User: The target is methylated-DNA--[protein]-cysteine S-methyltransferase, from bacteria.
Target sequence: MRLTASAHGLMRAEFCDEPREADGECIETKLLQQARKELTEYYAGLRTHFEIPLDLRGTEFQLEVWRELQLIPFGTTTTYGEIAKRLMIDNGARAVGVANGMNPVAVVVPCHRVVGQKNQITGYAGGIDRKTWLLKHECSTLV
Starting nanobody: EVQLVESGGGLVQAGGSLRLSCVASGITVSSASLAWYRQPPGNERDWVATINPYFILYADSVKGRFTVSRDNAKNTLYLQMNSLEPEDTATYYCWDHFNRIWGQGTLVTVSS

Predicted starting complex, target first:
Amino acid sequence: MRLTASAHGLMRAEFCDEPREADGECIETKLLQQARKELTEYYAGLRTHFEIPLDLRGTEFQLEVWRELQLIPFGTTTTYGEIAKRLMIDNGARAVGVANGMNPVAVVVPCHRVVGQKNQITGYAGGIDRKTWLLKHECSTLV
Amino acid sequence: EVQLVESGGGLVQAGGSLRLSCVASGITVSSASLAWYRQPPGNERDWVATINPYFILYADSVKGRFTVSRDNAKNTLYLQMNSLEPEDTATYYCWDHFNRIWGQGTLVTVSS
Repeated sequence: MRLTASAHGLMRAEFCDEPREADGECIETKLLQQARKELTEYYAGLRTHFEIPLDLRGTEFQLEVWRELQLIPFGTTTTYGEIAKRLMIDNGARAVGVANGMNPVAVVVPCHRVVGQKNQITGYAGGIDRKTWLLKHECSTLV
Repeated sequence: EVQLVESGGGLVQAGGSLRLSCVASGITVSSASLAWYRQPPGNERDWVATINPYFILYADSVKGRFTVSRDNAKNTLYLQMNSLEPEDTATYYCWDHFNRIWGQGTLVTVSS
């Protein structure tokens, strides 16, 4: 998983299946060390919430959606339509889905916790298999 | 019925190596979320390493010395332990995260 941070917070967390191009100035900050530790603990089943500060940048709508994502508790799910309803957007499920898919900080901003009607897994930027695994991982951690 | 059976523990001198095995039944190791834990005498269980289809993760205390792997044909999880230290003395357990099942453990003693 590739991580990018600013002085103020974690900006990106991305799944990487392919070789990543190295930047010539890769500096391990305390913030990147914290993010790496917390994600390791999450994947090991030892952490259910993140304390790492975020520096999210996007449109006003994207930021509203990503804020709603952060309210979804560990080991639970919600629907695209339910988020749209909370944001007071009529028939907004598709627009929420697009913003959800553009989430820059995978796992820490829990876009994987948003599912279709009847808990159907219909899409994920990191692939449907990863989304299914993450949901099962969280469920197994809580029990 | 899911079962995990550890083996390969024993007495080894500091600086030595051991390989632990965890034979699984009732699950498929290639798709499972499996981990090694260890319990030093008189202490709590500590996480050592995790392997799943997407990630291999190590505790800082073992990184660079221990390697987790699996043999899908034998349905077996391994822990290769190199450069062993007296602090590595513990009972080592295999853990299946999805089924929440422990093995019975295998004792590793590292003498100075």
Everything discussed here, structures and outcomes alike, is computed by a structure prediction model and has not been tested by experiment.
Counting residues straight along each chain, take T50D, F55Y and F98M together. In the binder's CDR2, Thr50 only grazes the target's Tyr43 and Ala44, while Phe55 packs against Phe15 and Tyr43. In CDR3, Phe98 lies on the target's Trp133 and Lys136. Do these edits improve binding, or are they a liability?

Expert: They're a liability, and a large one by prediction. The model can no longer place the binder with confidence, so there are no new contacts to read. One plausible reason is that the edits put charge and extra polarity beside a greasy, aromatic patch. The parent sequence stays as it was.

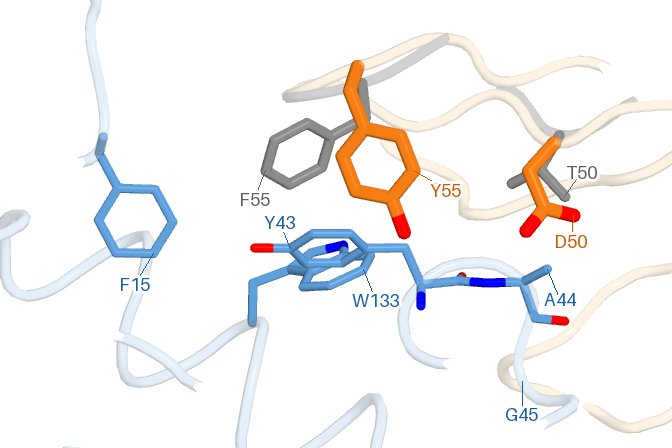
Binder edits F55Y and T50D near the target's Phe15, Tyr43 and Trp133, with old side chains in gray, new ones in orange and target residues in blue. Each close-up shows one of several predicted models, with close polar atoms joined by dashes; a bond that most other predictions lack is treated as absent in the text.

User: Next, S33V, N52L and R100F. Ser33 in CDR1 lightly brushes the target's Trp133, and Asn52 in CDR2 packs on it. The side chain of Arg100 in CDR3 hydrogen-bonds to the backbone of the target's Ser140 and Val143. Should I expect these edits to boost binding?

Expert: No, expect a steep decline; the predicted complex loses its definition. Phe100 cannot replace the hydrogen bonds of Arg100, which may be part of the trouble, but the three edits can't be separated. None is kept.

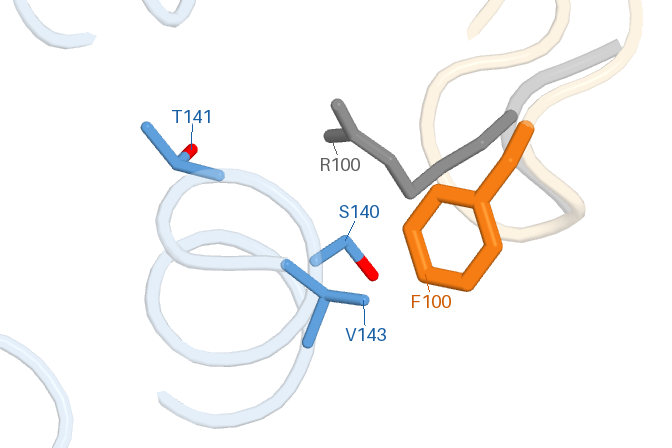
The binder edit R100F beside the target's Ser140, Thr141 and Val143.

User: Now P53F, Y54N and H97R. Pro53 in CDR2 hardly meets the target's Trp133, and its neighbour Tyr54 packs on Arg130 and Trp133. His97 in CDR3 hydrogen-bonds to Thr141 and the backbone of His137, and also packs on Ser140 and Thr141. Can you tell me, please, whether binding to the target gets worse or better with this variant?

Expert: Worse, most likely, though the predicted drop is smaller than in the previous two. Again no reliable placement emerges. Asn54 is small and has no aromatic ring to lay on Trp133, which probably hurts. The parent sequence is unchanged.

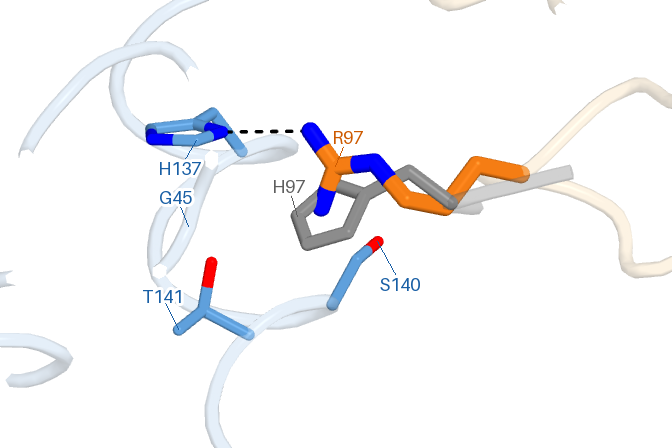
The binder edit H97R beside the target's His137, Ser140 and Thr141.

User: What about P53L alone, at that same CDR2 position next to the target's Trp133? How does it alter the way the binder recognises the target?

Expert: Recognition improves, according to the prediction, and P53L is carried forward. Leu53 itself makes no lasting contact. The gains are in CDR3, where His97 now packs on the target's His137, and Arg100 packs on Ser140 and hydrogen-bonds to the backbone of Cys139. The contacts don't show how the edit brings this about.

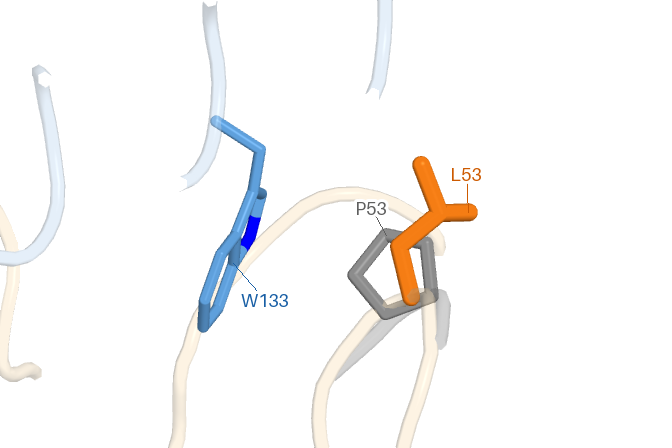
The binder edit P53L near the target's Trp133.

User: On that new parent sequence, consider Y54F, F55L and H97K. Tyr54 packs on the target's Arg130 and Trp133, and Phe55 on Tyr43. His97 hydrogen-bonds to His137 and Thr141 and packs on Ser140. Do these edits improve binding, or are they a liability?

Expert: They improve it, by prediction, and all three are kept. The binder shifts on the target. Phe54 now reaches Phe15, Tyr43 and Leu134 as well as Arg130 and Trp133, Leu55 packs on Thr40 and Tyr43, and Lys97 adds a hydrogen bond to Ser140. Framework Trp47 loses its contacts. A purely hydrophobic ring probably suits the pocket around Phe54, though the credit is shared.

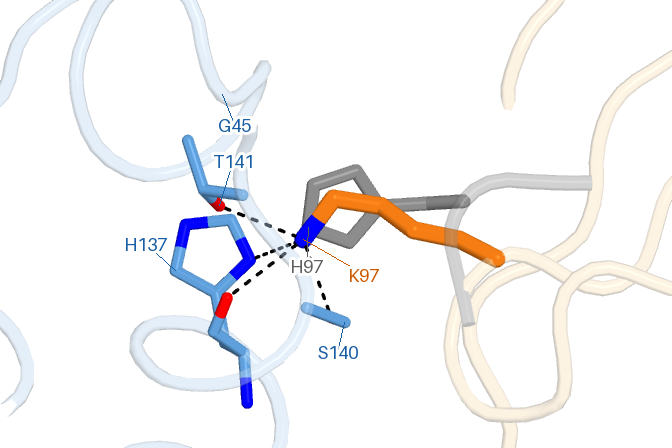
The binder edit H97K beside the target's His137, Ser140 and Thr141.

User: Then N52D, L55I and K97F. Asn52's side chain now hydrogen-bonds to the backbone of the target's Tyr43, Leu55 packs on Thr40 and Tyr43, and Lys97 hydrogen-bonds to His137, Ser140 and Thr141. Should I expect these edits to boost binding?

Expert: No, expect a sharp decline in the prediction, with the binder's position left unresolved. Phe97 has no polar group to replace the hydrogen bonds of Lys97, a likely contributor. The parent sequence stands.

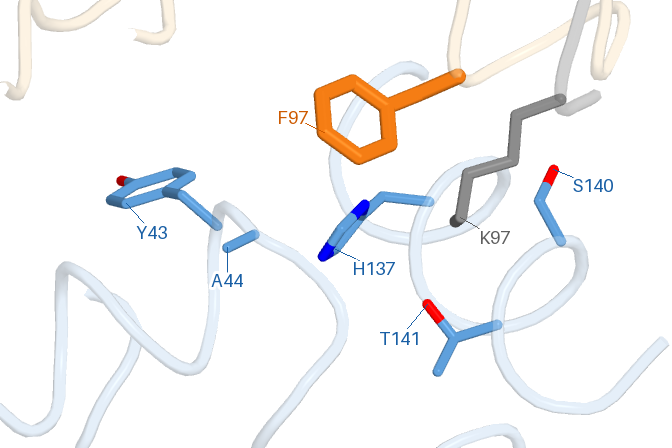
The binder edit K97F near the target's Tyr43, His137, Ser140 and Thr141.

User: L53K is a single edit in CDR2, where Leu53 now packs on the target's Arg130 and Trp133. Can you tell me, please, whether binding to the target gets worse or better with this variant?

Expert: Worse, most likely, by a plain margin in the prediction. Lys53 touches the same two residues, but Phe54 loses Leu134. Placing a positive charge near the target's Arg130 is a reasonable suspect. Leu53 stays.

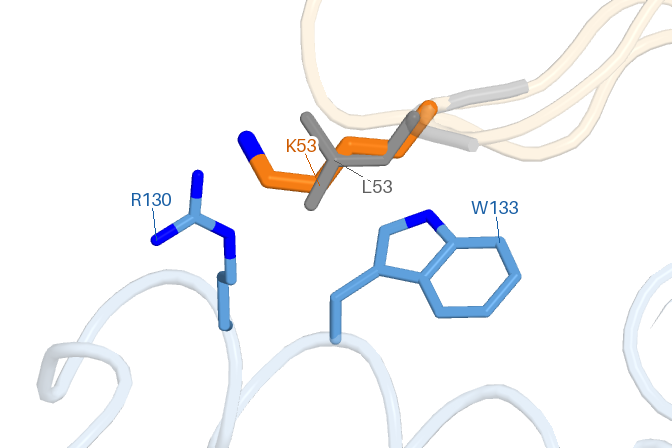
The binder edit L53K beside the target's Arg130 and Trp133.

User: And K97R, also alone? Lys97 hydrogen-bonds to the target's His137, Ser140 and Thr141, and to the backbone of His137. How does the edit alter the way the binder recognises the target?

Expert: Recognition worsens, again plainly, in the prediction. Arg97 keeps hydrogen bonds to His137 and Thr141 but loses those to Ser140 and the His137 backbone, even as Phe98 picks up Ser140. The charge is the same, so the bulkier Arg head group probably fits less well here. Lys97 remains.

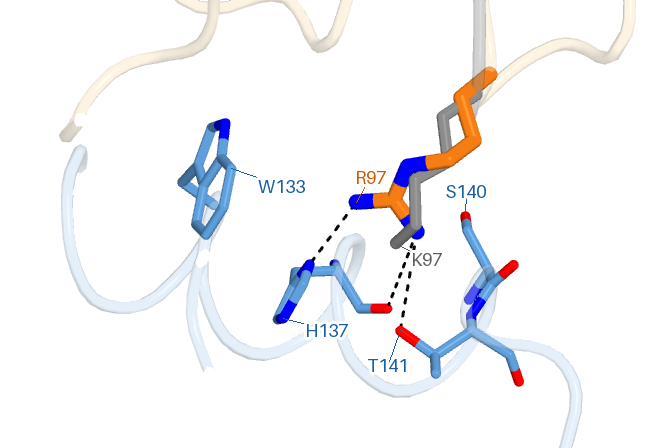
The binder edit K97R beside the target's His137, Ser140 and Thr141.

User: F98G is another single edit. Phe98 packs on the target's Trp133, Lys136 and His137. Does F98G improve binding, or is it a liability?

Expert: It's a liability, and a severe one as modelled. Gly98 only skims Lys136 and Ser140, and the backbone hydrogen bond to Trp133 passes from the binder's Ala32 to Ser31. With no side chain, Gly leaves the target's Trp133 without its aromatic partner, the likely cause. Phe98 stays.

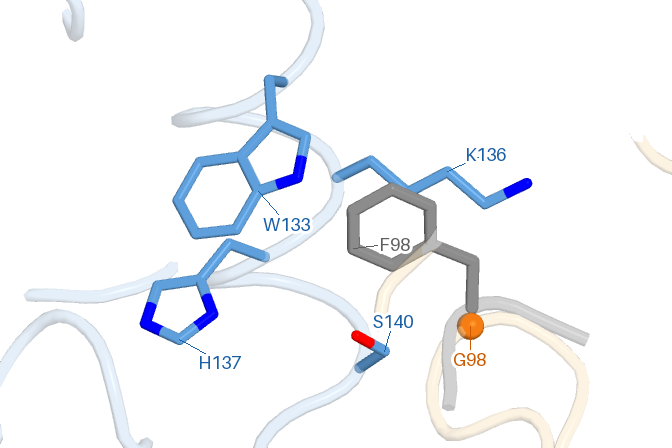
The binder edit F98G near the target's Trp133, Lys136 and His137.

User: Now S31A, L57R and F98L. Ser31 in CDR1 barely reaches the target's Trp133, Leu57 in CDR2 packs on Thr40, and Phe98 covers Trp133, Lys136 and His137. Should I expect these edits to boost binding?

Expert: No, expect a large predicted loss, with no trustworthy placement of the binder. Leu98 is greasy but lacks an aromatic ring, which may matter against Trp133; the other two edits could contribute as well. Nothing is carried over.

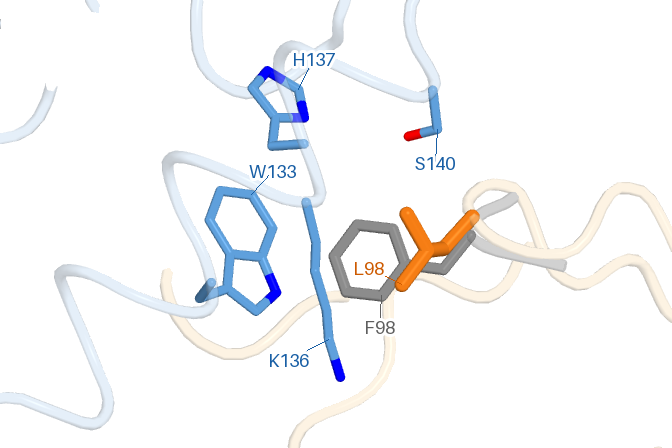
The binder edit F98L near the target's Trp133, Lys136 and His137.

User: F98L again, this time with A32Q and L53I. Ala32 in CDR1 makes a backbone hydrogen bond to the target's Trp133, and Leu53 packs on Arg130 and Trp133. Can you tell me, please, whether binding to the target gets worse or better with this variant?

Expert: Worse, most likely, and by a wide predicted margin; the model finds no dependable arrangement. Losing the ring at 98 remains a fair suspicion, but neither trio isolates it. The parent sequence is unchanged.

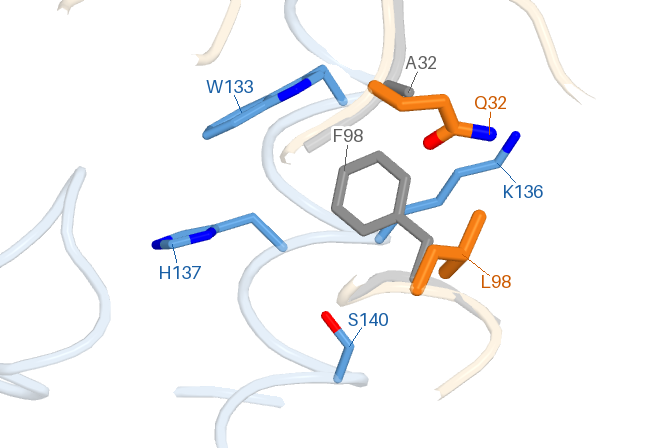
Binder edits F98L and A32Q near the target's Trp133, Lys136 and His137.

User: Next come F54L, K97L and R100Q. Phe54 packs on the target's Phe15, Tyr43, Arg130, Trp133 and Leu134, Lys97 holds its hydrogen bonds, and Arg100 now only grazes Cys139, Ser140 and Leu142. How do these edits alter the way the binder recognises the target?

Expert: Recognition worsens greatly in the prediction, and the interface can't be resolved. Two anchors change at once: Leu54 has no ring, and Leu97 cannot hydrogen-bond through its side chain. Either could be responsible. All three edits are dropped.

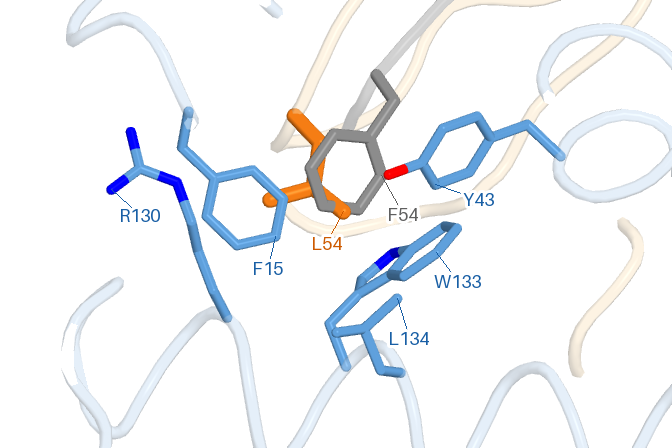
The binder edit F54L among the target's Phe15, Tyr43, Arg130, Trp133 and Leu134.

User: Then three neighbours in CDR2: L53Q, F54Y and L55F. Leu53 packs on the target's Arg130 and Trp133, Phe54 fills its five-residue pocket, and Leu55 packs on Thr40 and Tyr43. Do these edits improve binding, or are they a liability?

Expert: They're a liability, with a large predicted drop. The binder shifts: Gln53 has no stable contact, Tyr54 keeps only Arg130 and Trp133, and Phe55 swaps Thr40 for Trp133. Asn52 loses its hydrogen bond to Tyr43's backbone. The added polarity at 53 and 54 probably suits this greasy surface poorly. The parent sequence stays.

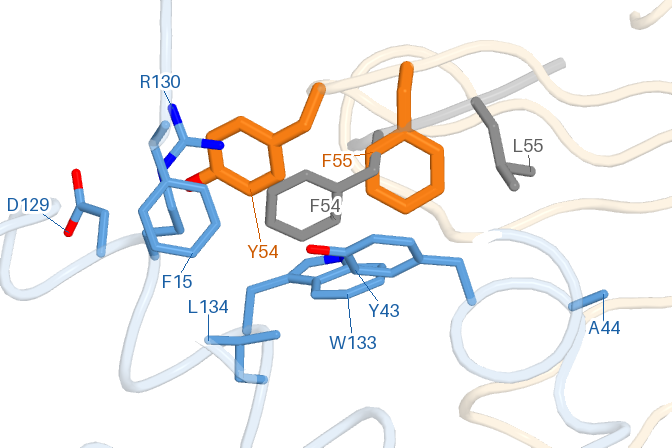
Binder edits F54Y and L55F near the target's Phe15, Tyr43, Arg130 and Trp133.

User: F54N tests that pocket by itself, replacing the Phe54 that packs on the target's Phe15, Tyr43, Arg130, Trp133 and Leu134. Should I expect it to boost binding?

Expert: No, expect a steep decline; this one edit is enough to cost the model its confident placement. Asn is small and polar, so it presumably can't fill a pocket lined by aromatic residues. Phe54 is retained.

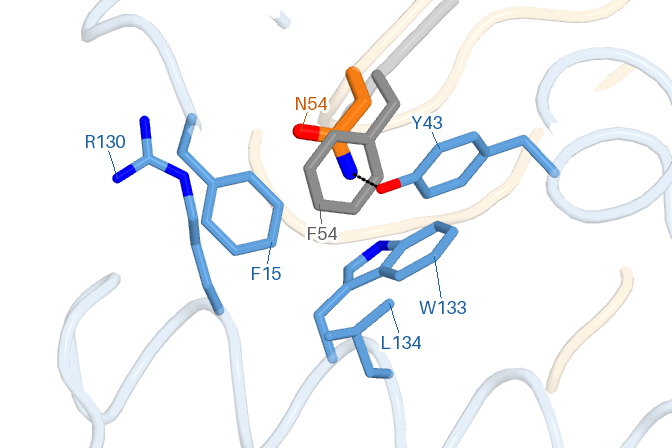
The binder edit F54N among the target's Phe15, Tyr43, Arg130, Trp133 and Leu134.

User: Now S31D, S33F and I56E. Ser31 and Ser33 in CDR1 each barely meet the target's Trp133, and Ile56 in CDR2 has no steady contact. Can you tell me, please, whether binding to the target gets worse or better with this variant?

Expert: Better, most likely, and all three edits join the parent sequence. Phe33 now packs on the target's Ala44, Trp133 and His137, and Asp31 makes a backbone hydrogen bond to Trp133. Glu56 still touches nothing. Leu53 gives up Arg130 and Phe54 gives up Leu134. The new aromatic surface at 33 is the likeliest source of the predicted gain, though the trio isn't separated.

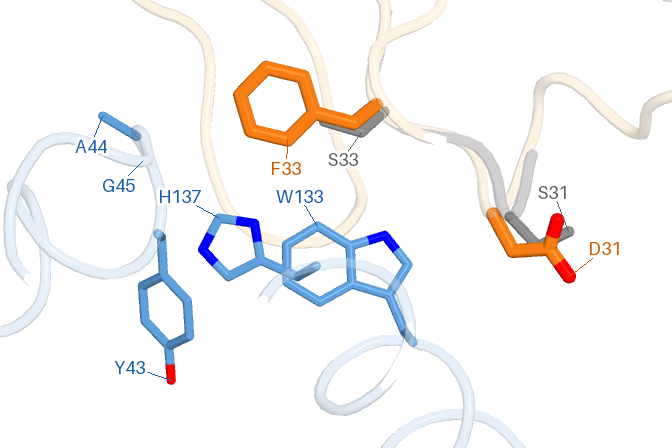
Binder edits S33F and S31D near the target's Ala44, Trp133 and His137.

User: On this parent sequence, how do L53V, L57R and K97R alter the way the binder recognises the target? Leu53 packs on the target's Trp133, Leu57 grazes Thr40 and Ala44, and Lys97 has its full set of hydrogen bonds.

Expert: Recognition worsens, by a large predicted margin. Val53 still packs on Trp133 and Arg57 on Ala44, but Arg97 keeps just one hydrogen bond, to Thr141. Arg100 gains one to Ser140's backbone. The thinner bonding at 97 fits the decline seen with K97R alone, though the other edits may add to it. None is kept.

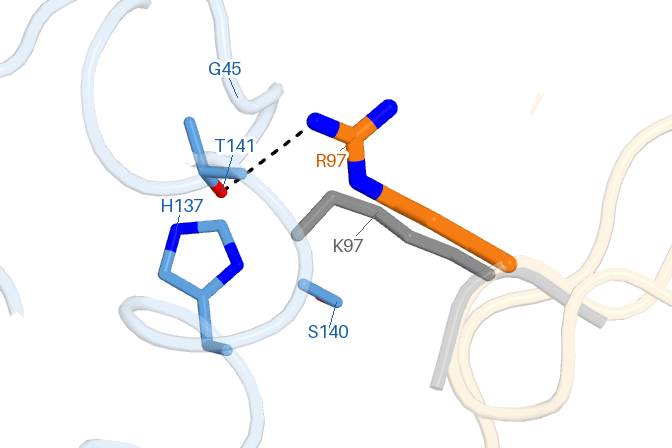
The binder edit K97R beside the target's His137, Ser140 and Thr141.

User: What of D31T, F54W and K97Y? Asp31 makes its backbone hydrogen bond to the target's Trp133, Phe54 packs on Phe15, Tyr43 and Trp133, and Lys97 bonds to His137, Ser140 and Thr141. Do these edits improve binding, or are they a liability?

Expert: They're a liability, a serious one as predicted. Thr31 keeps the backbone hydrogen bond, and Trp54 even extends to Arg130 and Leu134. Tyr97, however, has no steady contact, and Phe33 lets go of His137. Losing the positively charged, hydrogen-bonding Lys97 is the likeliest reason. The parent sequence holds.

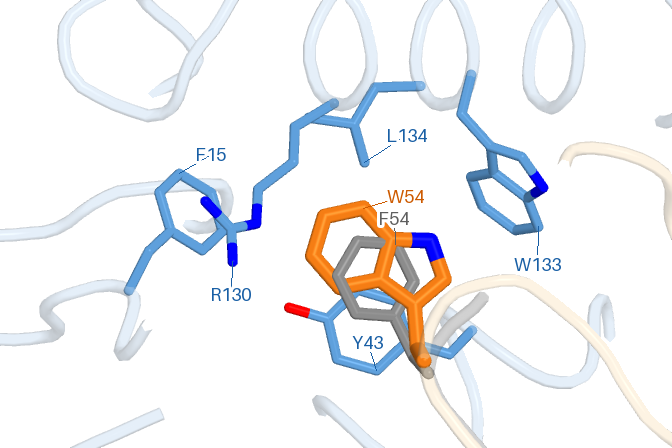
The binder edit F54W among the target's Phe15, Tyr43, Arg130, Trp133 and Leu134.

User: And D31W, F54S and F98H? These replace Asp31 at the target's Trp133, Phe54 on Phe15, Tyr43 and Trp133, and Phe98 on Trp133, Lys136 and His137. Should I expect them to boost binding?

Expert: No, expect a marked decline, with the predicted placement lost. Ser54 is small and polar where a large greasy ring sat, a probable factor, but the edits at 31 and 98 can't be ruled out. All three are rejected.

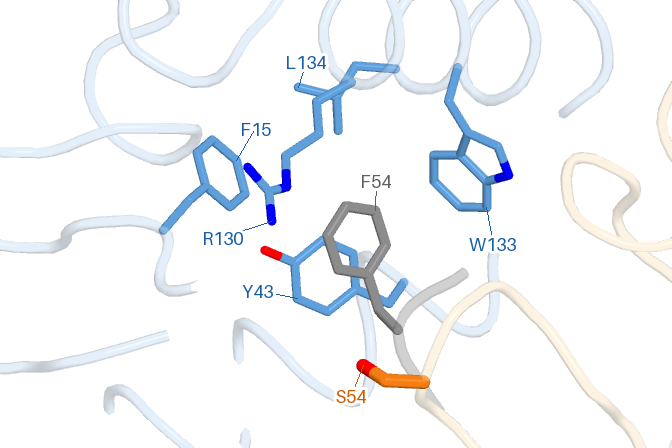
The binder edit F54S among the target's Phe15, Tyr43, Arg130, Trp133 and Leu134.

User: Which design is the best overall, then?

Expert: The one carrying P53L, then Y54F, F55L and H97K, then S31D, S33F and I56E. It is predicted to be far better than the start, with a confidently modelled interface.
Final design: EVQLVESGGGLVQAGGSLRLSCVASGITVSDAFLAWYRQPPGNERDWVATINLFLELYADSVKGRFTVSRDNAKNTLYLQMNSLEPEDTATYYCWDKFNRIWGQGTLVTVSS

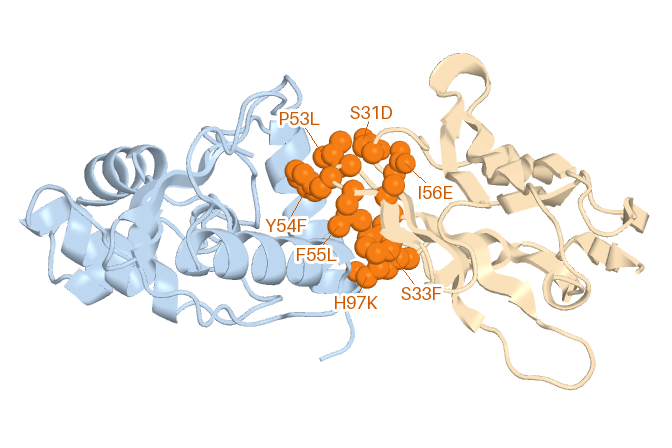
The whole final complex, with the target in pale blue, the binder in pale orange and the side chains that differ from the start as orange spheres.

User: So what does this target want from a binder?

Expert: The predictions favor large aromatic side chains around the target's Trp133. At binder position 54, Phe suits the pocket by Phe15 and Tyr43; Asn alone ruins the prediction, and Leu, Tyr, Trp and Ser all sit in failed combinations. At 98, Phe is favored: Gly alone is very costly, and Leu, Met and His appear only in losing groups. Phe33 looks helpful, but it arrived with two other edits.

Position 97 calls for Lys, which hydrogen-bonds to the target's His137, Ser140 and Thr141. Arg alone is worse, so positive charge isn't enough, and Phe, Leu and Tyr fail in company.

In CDR2, Leu53 beats both Pro and Lys in single edits. Leu55, packed on Thr40 and Tyr43, and Asn52, bonded to Tyr43's backbone, belong to the best design, but no single edit tests them. At 31 the contact comes from the backbone, so the side chain's role is unclear.

Avoid small or polar replacements at 54, the loss of the ring at 98, added positive charge at 53, and anything at 97 that gives up Lys's hydrogen bonds.